Biochemist: The target is a bacterial peptidyl-prolyl cis-trans isomerase, with this sequence: MKIDTEKVSYILGQSIGGDFRRQSFEINVKTFVDSFTDAYAGKETKMRPSEMQQIMMAFQNAMQEKKQMQQNRAAETNLKTGKEFLEENQKKTGIHVTKTGLQYRIIKEGNGKKPKSADTVVTHYEGKTIDGRIFDSSIRRGAPARFPVNGVIQGWQEALQLMGEGSKWELFVPSDLAYGQTGSGGTIEPHSTLIFEVELITIE

The starting minibinder is: MEEILKKLRSMSDEELLEFVREMNGYFMLLGIGFLSDEFEEELEEAMETGNIKRRERLIEEFAEEFYEALKELEKR

Here is the predicted structure of the unmutated complex.
């Protein structure tokens, strides 16, 4: 099989460039290409290894600080917008508010049996941020998910024990009943208020 | 750890992507979230472009985080 070097080179360039863009690396493209060309040609480096290590360490630290600042700004925004969202949402017809601040709307009633804390449930669900970004969906995966009731986020633990088997609810979960100040990786920003559509399929 | 890597490396692209999505959702709801929101897109892109090196790096990253998530779950 003959390898198309030009196409392979294009694909590699797209992969590397795309990765830099996704990570928000600020680089001088000309300098990067010149250095790559030298290394590919086997030329000696123009910079001592110790200097390279120091600069890359400083670069990594700066990128980490930038990420932390972005998270801090997001947390402040999310706290404000989440409070405003929940204040408006609770005024809507059909919205229930519990003592903890969990809000929900019943989409489909179930048949009366409710999970207990020690139970395992089978659900279909979809989670999104209040601005509509879907971050997880068992429906898109095509298979329901099993969860121990007492092991999930607090808002789910409360909601599941109020839901009848076979029911489908829309949950509006304050951040302190979800992932709180910490969030979850990069997927859930700090202080995020979350919306879930949850179908309780079976209590096991 | 080597058992996790062996299993992941044996999966087709479709199987691997489905497994990653399922485990990420599962652990996130258990409060043990371990992957960035970009991870799934990065894995899909590596698969679509045939970037074997990047695919392998992502598998290793997932395996390490997944192993730590399993240890955390076991403490419960």
């Amino acid at each position: 099989m003959k390898i198309d070097t030009e196409k392979v080179s294009y694909i590699l360039g797209q992969s590397i460039g795309g990765d830099f863009r996704r990570q928000s690396f600020e680089i001088n493209v000309k300098t990067f290409v010149d250095s790559f060309t030298d290394a590919y040609a086997g030329k000696e480096t123009k910079m001592r290894p110790s200097e390279m290590q120091q600069i890359m360490m400083a670069f990594q630290n700066a990128m980490q600080e930038k990420k932390q600042m972005q998270q801090n700004r997001a947390a402040e925004t999310n706290l404000k917008t989440g409070k405003e969202f929940l204040e408006e949402n609770q005024k809507k017809t059909g919205i229930h508010v519990t003592k903890t601040g969990l809000q929900y709307r019943i989409i489909k009633e179930g048949n009366g049996k409710k999970p207990k804390s020690a139970d395992t449930v089978v659900t279909h669900y979809e989670g999104k941020t209040i601005d509509g970004r879907i971050f997880d969906s068992s429906i898109r995966r095509g298979a329901p998910a099993r969860f121990p009731v007492n092991g999930v986020i607090q808002g789910w633990q409360e909601a599941l024990q109020l839901m009848g088997e076979g029911s489908k609810w829309e949950l509006f979960v304050p951040s302190d009943l979800a992932y709180g100040q910490t969030g979850s990786g990069g997927t859930i920003e700090p202080h995020s208020t979350l919306i879930f559509e949850v179908e309780l399929i079976t209590i096991e | 750890m080597e058992e996790i890597l062996k299993k992941l490396r044996s999966m087709s692209d479709e199987e691997l992507l489905e497994f990653v999505r399922e485990m990420n959702g599962y652990f996130m709801l258990l409060g043990i979230g371990f992957l960035s929101d970009e991870f799934e897109e990065e894995l899909e892109e590596a698969m679509e472009t045939g970037n074997i090196k990047r695919r392998e790096r992502l598998i290793e990253e997932f395996a390490e985080e997944f192993y730590e998530a399993l240890k955390e779950l076991e403490k419960r």

Structural biologist: All the structures and binding effects here come from computation, not measurement.

Biochemist: How does R76K affect this binder compared with the starting template?

Structural biologist: It probably underperforms by a wide margin. Arg76, the binder's last residue, only grazes the target's Gly151, yet with lysine there is no reliable bound model. Both side chains are positive, and so faint a contact doesn't explain the loss.

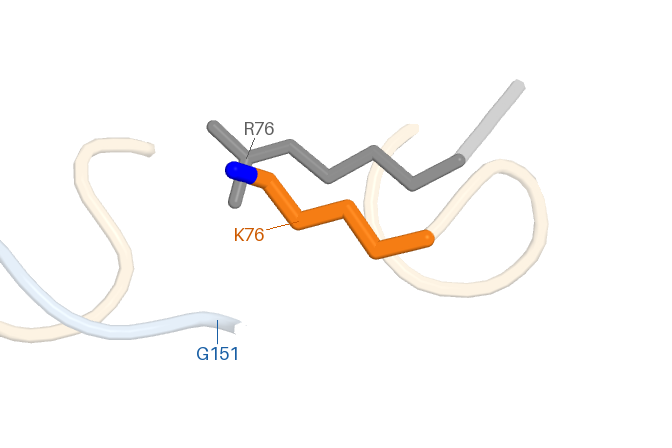
R76K near the target's Gly151, with the old side chain gray, the new one orange and target residues blue. Each close-up shows one of several predicted models, with close polar atoms joined by dashes; the text goes by what most predictions agree on, which may be fewer bonds.

Biochemist: Would L30I be a step backward?

Structural biologist: Yes, predicted binding worsens sharply. Leu30, in the binder's second helix, rests against the target's Pro148, Gly151 and Val152, while the mutant finds no convincing position on the target. Isoleucine is just as hydrophobic but branches next to the backbone, which may fit this surface or the helix poorly.

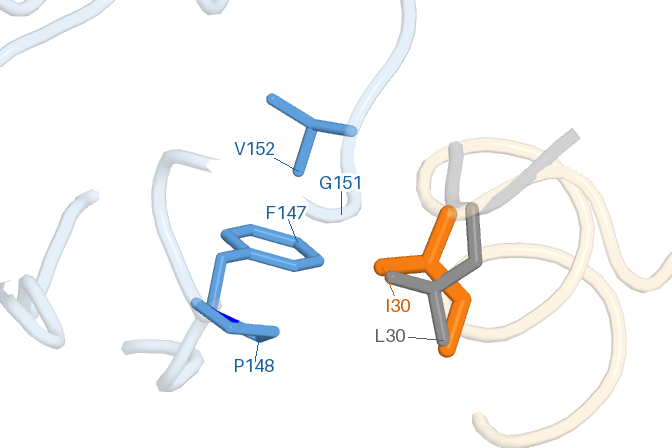
L30I with the target's Phe147, Pro148, Gly151 and Val152.

Biochemist: Is Y26I likely to harm binding?

Structural biologist: Yes, it is likely very harmful. Tyr26, also in the second helix, lies against Phe147 on a target strand. With isoleucine, the complex can't be modelled with confidence. A short, branched side chain presumably can't replace the broad contact between aromatic rings.

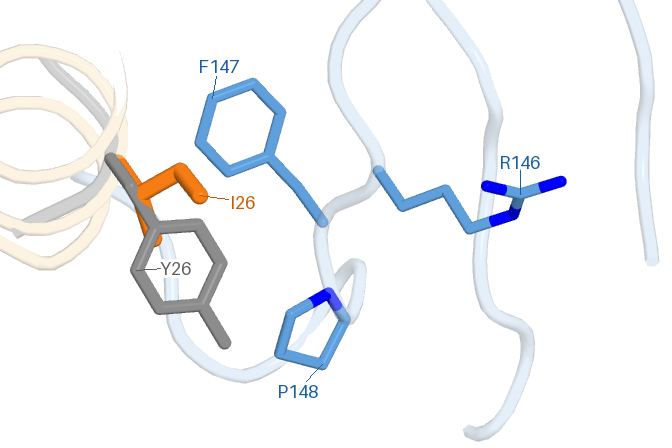
Y26I beside the target's Arg146, Phe147 and Pro148.

Biochemist: Can M28F with E45Q be regarded as beneficial?

Structural biologist: No, the pair is predicted to be strongly detrimental, leaving no credible binding mode. Met28 in the second helix nestles among the target's Phe135, Tyr179, Ser184, Thr187 and Ile188, with a backbone hydrogen bond to Tyr179. Glu45 in the third helix forms a salt bridge with the target's Arg22. A rigid ring may crowd the first site and glutamine removes the charge at the second, but I can't separate their effects.

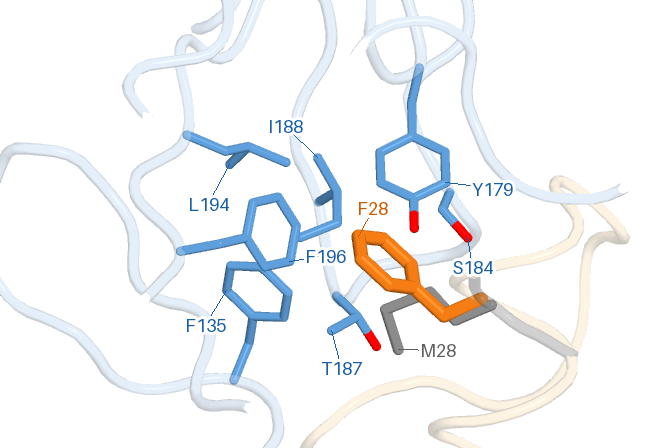
M28F among the target's Phe135, Tyr179, Ser184, Thr187 and Ile188.

Biochemist: Hypothetically, would M28L alone make binding worse or better?

Structural biologist: Better, by prediction, so this becomes the template. Leu28 keeps the packing with the target's Phe135 and Tyr179 and the backbone hydrogen bond. It gives up Ser184, Thr187 and Ile188, and the binder's Leu29 stops packing against the target's Ile153 and Phe196. Those losses don't explain a gain, though the less flexible leucine may settle more readily against the aromatic rings.

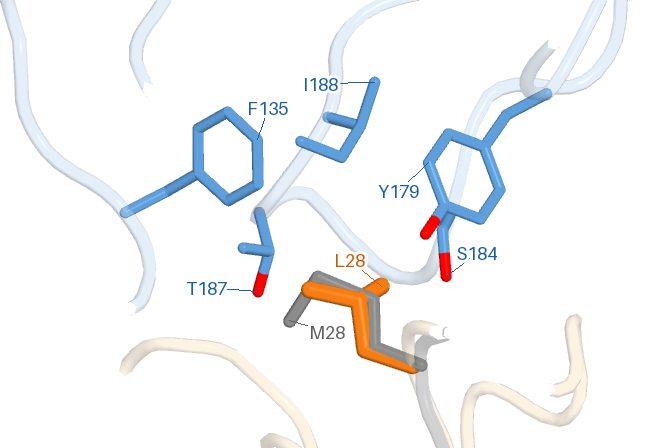
M28L with the target's Phe135, Tyr179, Ser184, Thr187 and Ile188.

Biochemist: What would you expect from L28V together with L29F?

Structural biologist: Expect much weaker binding, with no dependable placement of the binder. In the template, Leu29 sits among the target's Tyr125, Phe147 and Trp156, and its backbone hydrogen-bonds to that of Ile153. Phenylalanine might overfill this aromatic pocket, while valine at 28 might fall short of the target's Phe135. Either could be responsible.

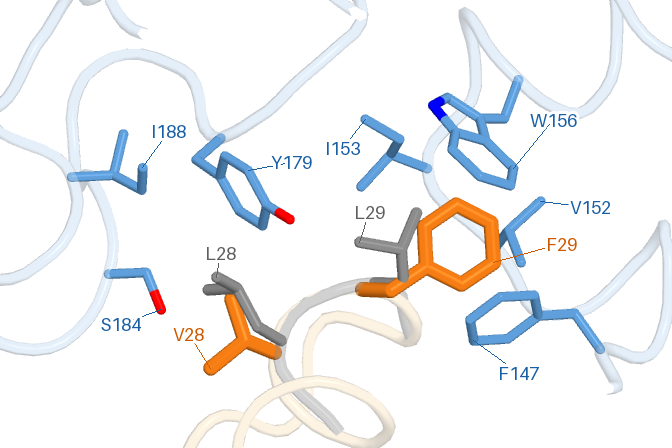
L28V and L29F near the target's Phe147, Ile153, Trp156 and Tyr179.

Biochemist: How does L29G with G33F compare with the template?

Structural biologist: It probably does far worse, and the bound arrangement is uncertain. Glycine at 29 removes the side chain that fills the target's aromatic pocket and could loosen the helix. The binder's Gly33, in a loop, only brushes the target's Ser184, and phenylalanine there may strain the loop or clash. The blame can't be divided.

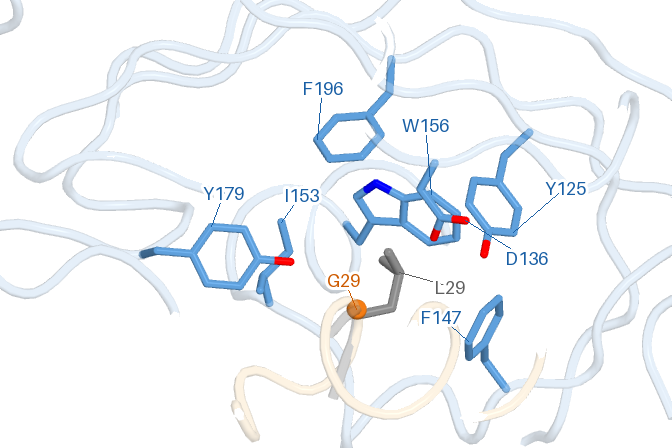
L29G with the target's Tyr125, Phe147, Ile153 and Trp156.

Biochemist: Would L30M set the binder back?

Structural biologist: No, it is a predicted step forward, and Met30 joins Leu28 in the template. It touches the same target residues as leucine: Pro148, Gly151 and Val152. My inference is that an unbranched, flexible chain follows this surface more closely, which also fits isoleucine's poor showing.

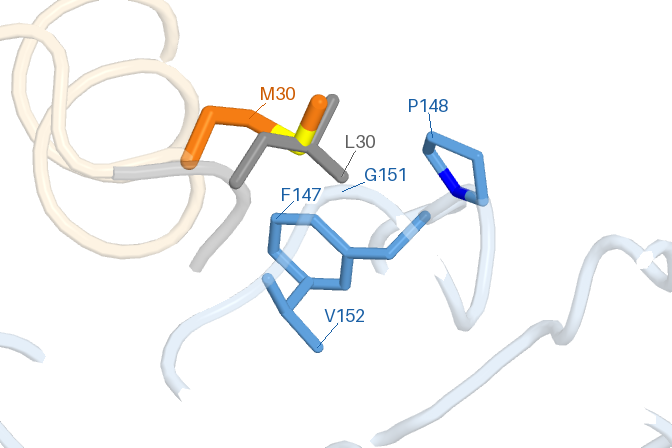
L30M against the target's Pro148, Gly151 and Val152.

Biochemist: Is Y26H with E41D likely to be harmful?

Structural biologist: Yes, binding likely suffers. His26 still lies against the target's Phe147, but with a smaller, more polar ring. In the binder's third helix, Glu41 packs against the target's Arg22 and forms a salt bridge with it, whereas the shorter Asp41 makes no lasting contact. Both changes could contribute.

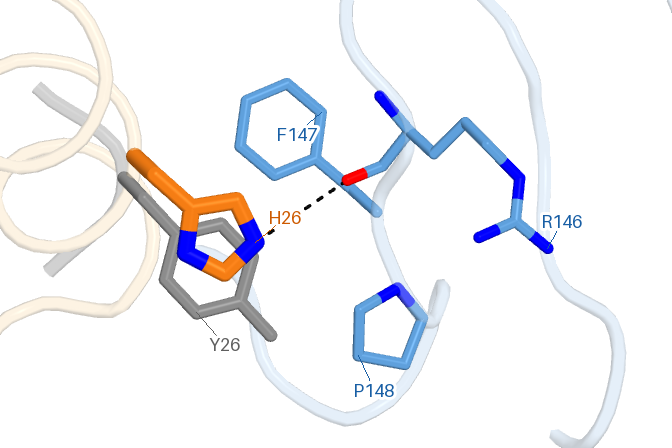
Y26H beside the target's Arg146, Phe147 and Pro148.

Biochemist: Can Y26L with S36N be considered helpful?

Structural biologist: No, it is computed to be very detrimental, and no trustworthy complex emerges. Leucine removes the ring that meets the target's Phe147. Ser36, in a binder loop, makes only glancing contact with the target's Gly185. Given Y26I, I suspect position 26, although this mutant doesn't isolate it.

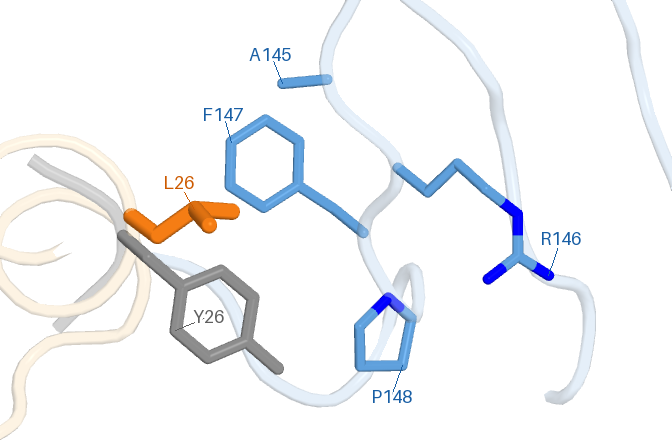
Y26L near the target's Ala145, Arg146, Phe147 and Pro148.

Biochemist: Would L28H make the binder worse or better?

Structural biologist: Much worse, according to the prediction, which can't settle on a bound structure. Leu28 offers the target's Phe135 and Tyr179 a purely nonpolar surface. Histidine probably has the wrong shape, and its ring nitrogens need hydrogen-bond partners that this site may not supply.

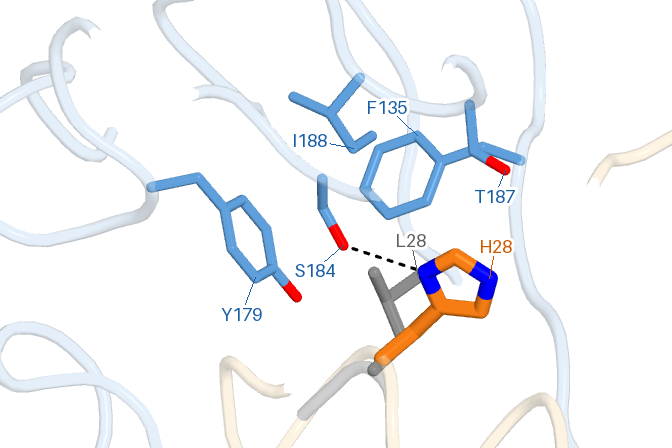
L28H among the target's Phe135, Tyr179, Ser184 and Thr187.

Biochemist: What would you expect if Y26Q were applied?

Structural biologist: Expect weaker binding, likely. Gln26 still packs against the target's Phe147 and adds a hydrogen bond to the Arg146 backbone. Elsewhere, the binder's Leu29 regains packing with Ile153 and its Glu42 forms a salt bridge with the target's Arg22, but Met30 loses Val152. The additions apparently don't repay what is lost, and tyrosine's broad ring looks preferable to every replacement so far.

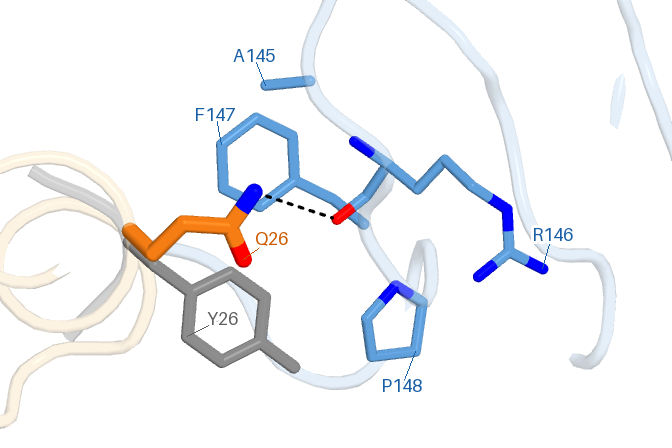
Y26Q with the target's Arg146, Phe147 and Pro148.

Biochemist: How does L28S measure up to the template?

Structural biologist: It probably falls far short, with no convincing fit to the target. Serine is small and polar, so it would leave the space beside the target's Phe135 and Tyr179 largely empty. It still has the backbone to hydrogen-bond with Tyr179, which suggests that the side chain's packing matters in its own right.

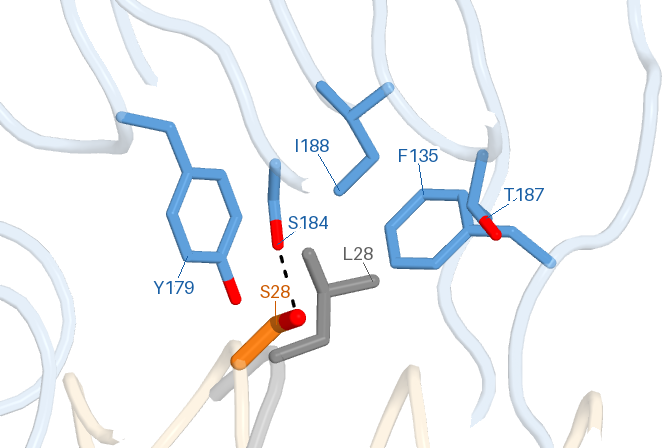
L28S near the target's Phe135, Tyr179 and Ile188.

Biochemist: Would L29S be a step backward?

Structural biologist: Yes, predicted binding drops steeply and the binder's position becomes uncertain. A small hydroxyl side chain replaces the leucine enclosed by the target's Tyr125, Phe147 and Trp156. As a lone mutation, this shows that position 29 matters by itself, probably because that pocket needs a well-fitting hydrophobic occupant.

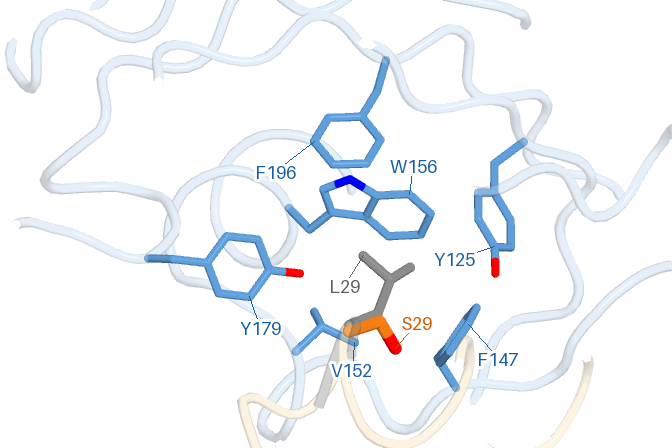
L29S among the target's Tyr125, Phe147, Trp156 and Phe196.

Biochemist: Is N24K with E42R likely to hurt?

Structural biologist: No, it is likely beneficial, and both enter the template. Glu42, in the third helix, sits near the target's negative Asp19. Arg42 removes that like-charge pairing and packs against the target's Arg22. In the second helix, Asn24 has no persistent contact and Lys24 just reaches the target's Thr187. The binder's Asp37 also gains hydrogen bonds to the backbone of the target's Gly186 and Thr187. Relieved repulsion is plausible, but neither mutation can claim the credit alone.

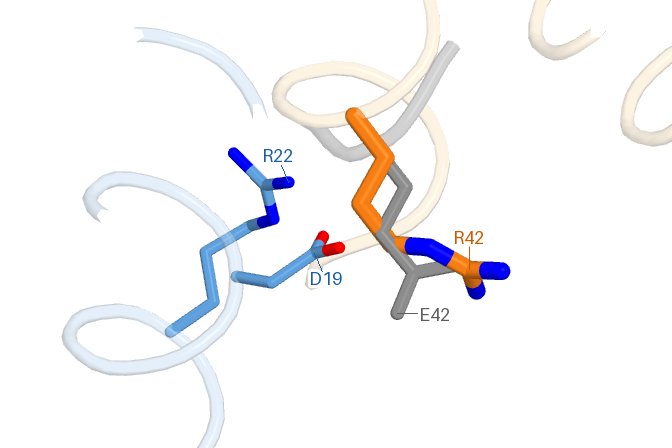
E42R with the target's Asp19 and Arg22.

Biochemist: Can L28V with E45A be regarded as beneficial?

Structural biologist: No, it is predicted to be highly detrimental. Val28 keeps its packing and backbone hydrogen bond with the target's Tyr179 but loses Phe135. Ala45 hardly reaches the target's Arg22, so Glu45's salt bridge is gone, and the binder's Asp37 loses its hydrogen bond to Gly186. The binder's Lys24 gains a hydrogen bond to Thr187, and Leu29 picks up Ile153 and Phe196, apparently without compensating. Either shortened side chain could account for the drop.

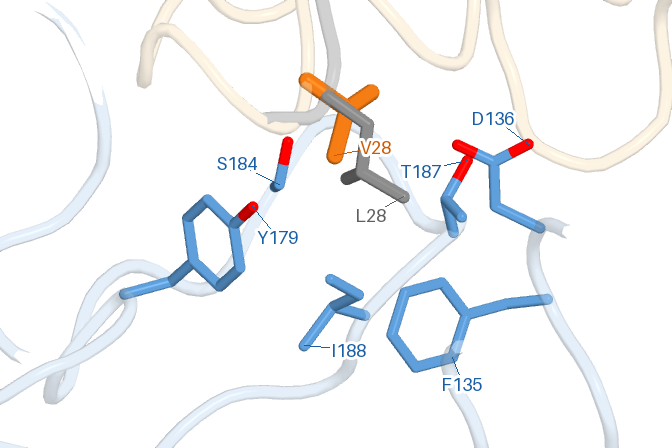
L28V with the target's Phe135, Tyr179 and Thr187.

Biochemist: Hypothetically, would L28H with M30R be worse or better?

Structural biologist: Far worse in the prediction, with no well-defined complex. L28H already fares badly alone in an earlier template, so it may be explanation enough. Arginine would put a charge where Met30 covers the target's Pro148, Gly151 and Val152, but its own effect is unknown.

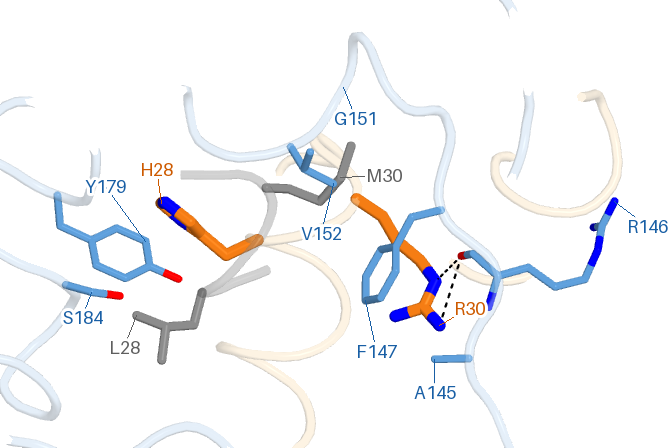
L28H and M30R near the target's Phe147, Gly151, Val152 and Tyr179.

Biochemist: What would you expect from L35I with R54K?

Structural biologist: Expect stronger binding, probably, and both are kept. Leu35, in a loop, has no stable target contact, while Ile35 skims the target's Thr187. Lys54, in the fourth helix, does what arginine did: it hydrogen-bonds to the target's Ser15 and forms a salt bridge with Asp19, still close to the positive Arg22. The binder's Leu28 gains Thr187, Arg42 packs against Asp19 and Glu45 hydrogen-bonds to Ser15, while Asp37 loses its hold on Gly186 and Thr187. These scattered shifts don't single out a cause.

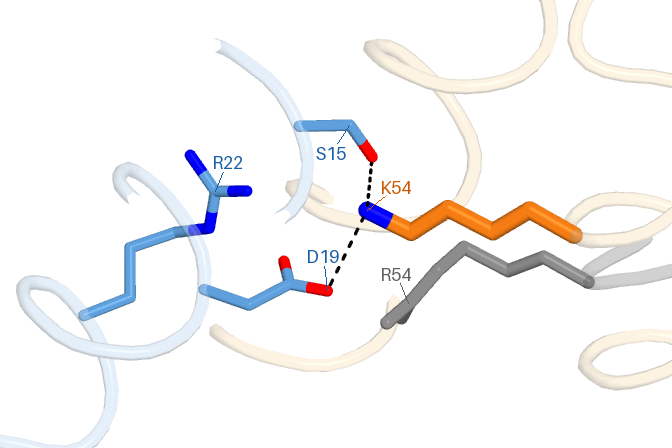
R54K with the target's Ser15, Asp19 and Arg22.

Biochemist: Which design is best overall?

Structural biologist: That last mutant, carrying N24K, M28L, L30M, L35I, E42R and R54K. It is predicted to bind far better than the starting design, with a confidently modelled interface. Its sequence is: MEEILKKLRSMSDEELLEFVREMKGYFLLMGIGFISDEFEERLEEAMETGNIKKRERLIEEFAEEFYEALKELEKR

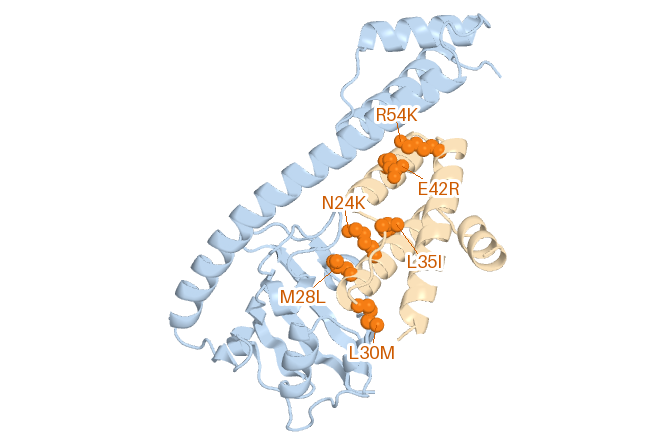
The whole final complex, with the target pale blue, the binder pale orange and side chains that differ from the start as orange spheres.

Biochemist: So what does this target want from a binder?

Structural biologist: The predictions favor a closely fitted hydrophobic patch on the binder's second helix. They prefer tyrosine at 26 against the target's Phe147, leucine at 28 against Phe135 and Tyr179, leucine at 29 among Tyr125, Phe147 and Trp156, and methionine at 30 over Pro148, Gly151 and Val152. The backbone at 28 and 29 hydrogen-bonds to the target's Tyr179 and Ile153, respectively.

Beside that patch, they favor charged side chains facing the target helix that bears Ser15, Asp19 and Arg22. The best design has glutamates at 41 and 45, and positive Arg42 and Lys54 near Asp19, although the evidence for these comes from paired mutations. The binder's Arg76, which ends up hydrogen-bonded to the target's Gly151 backbone, is also worth keeping.

The predictions argue against giving up tyrosine at 26, putting small or polar residues at 28 or 29, and using isoleucine at 30. More tentatively, they discourage phenylalanine at 28 or 29 and a negative charge facing the target's Asp19.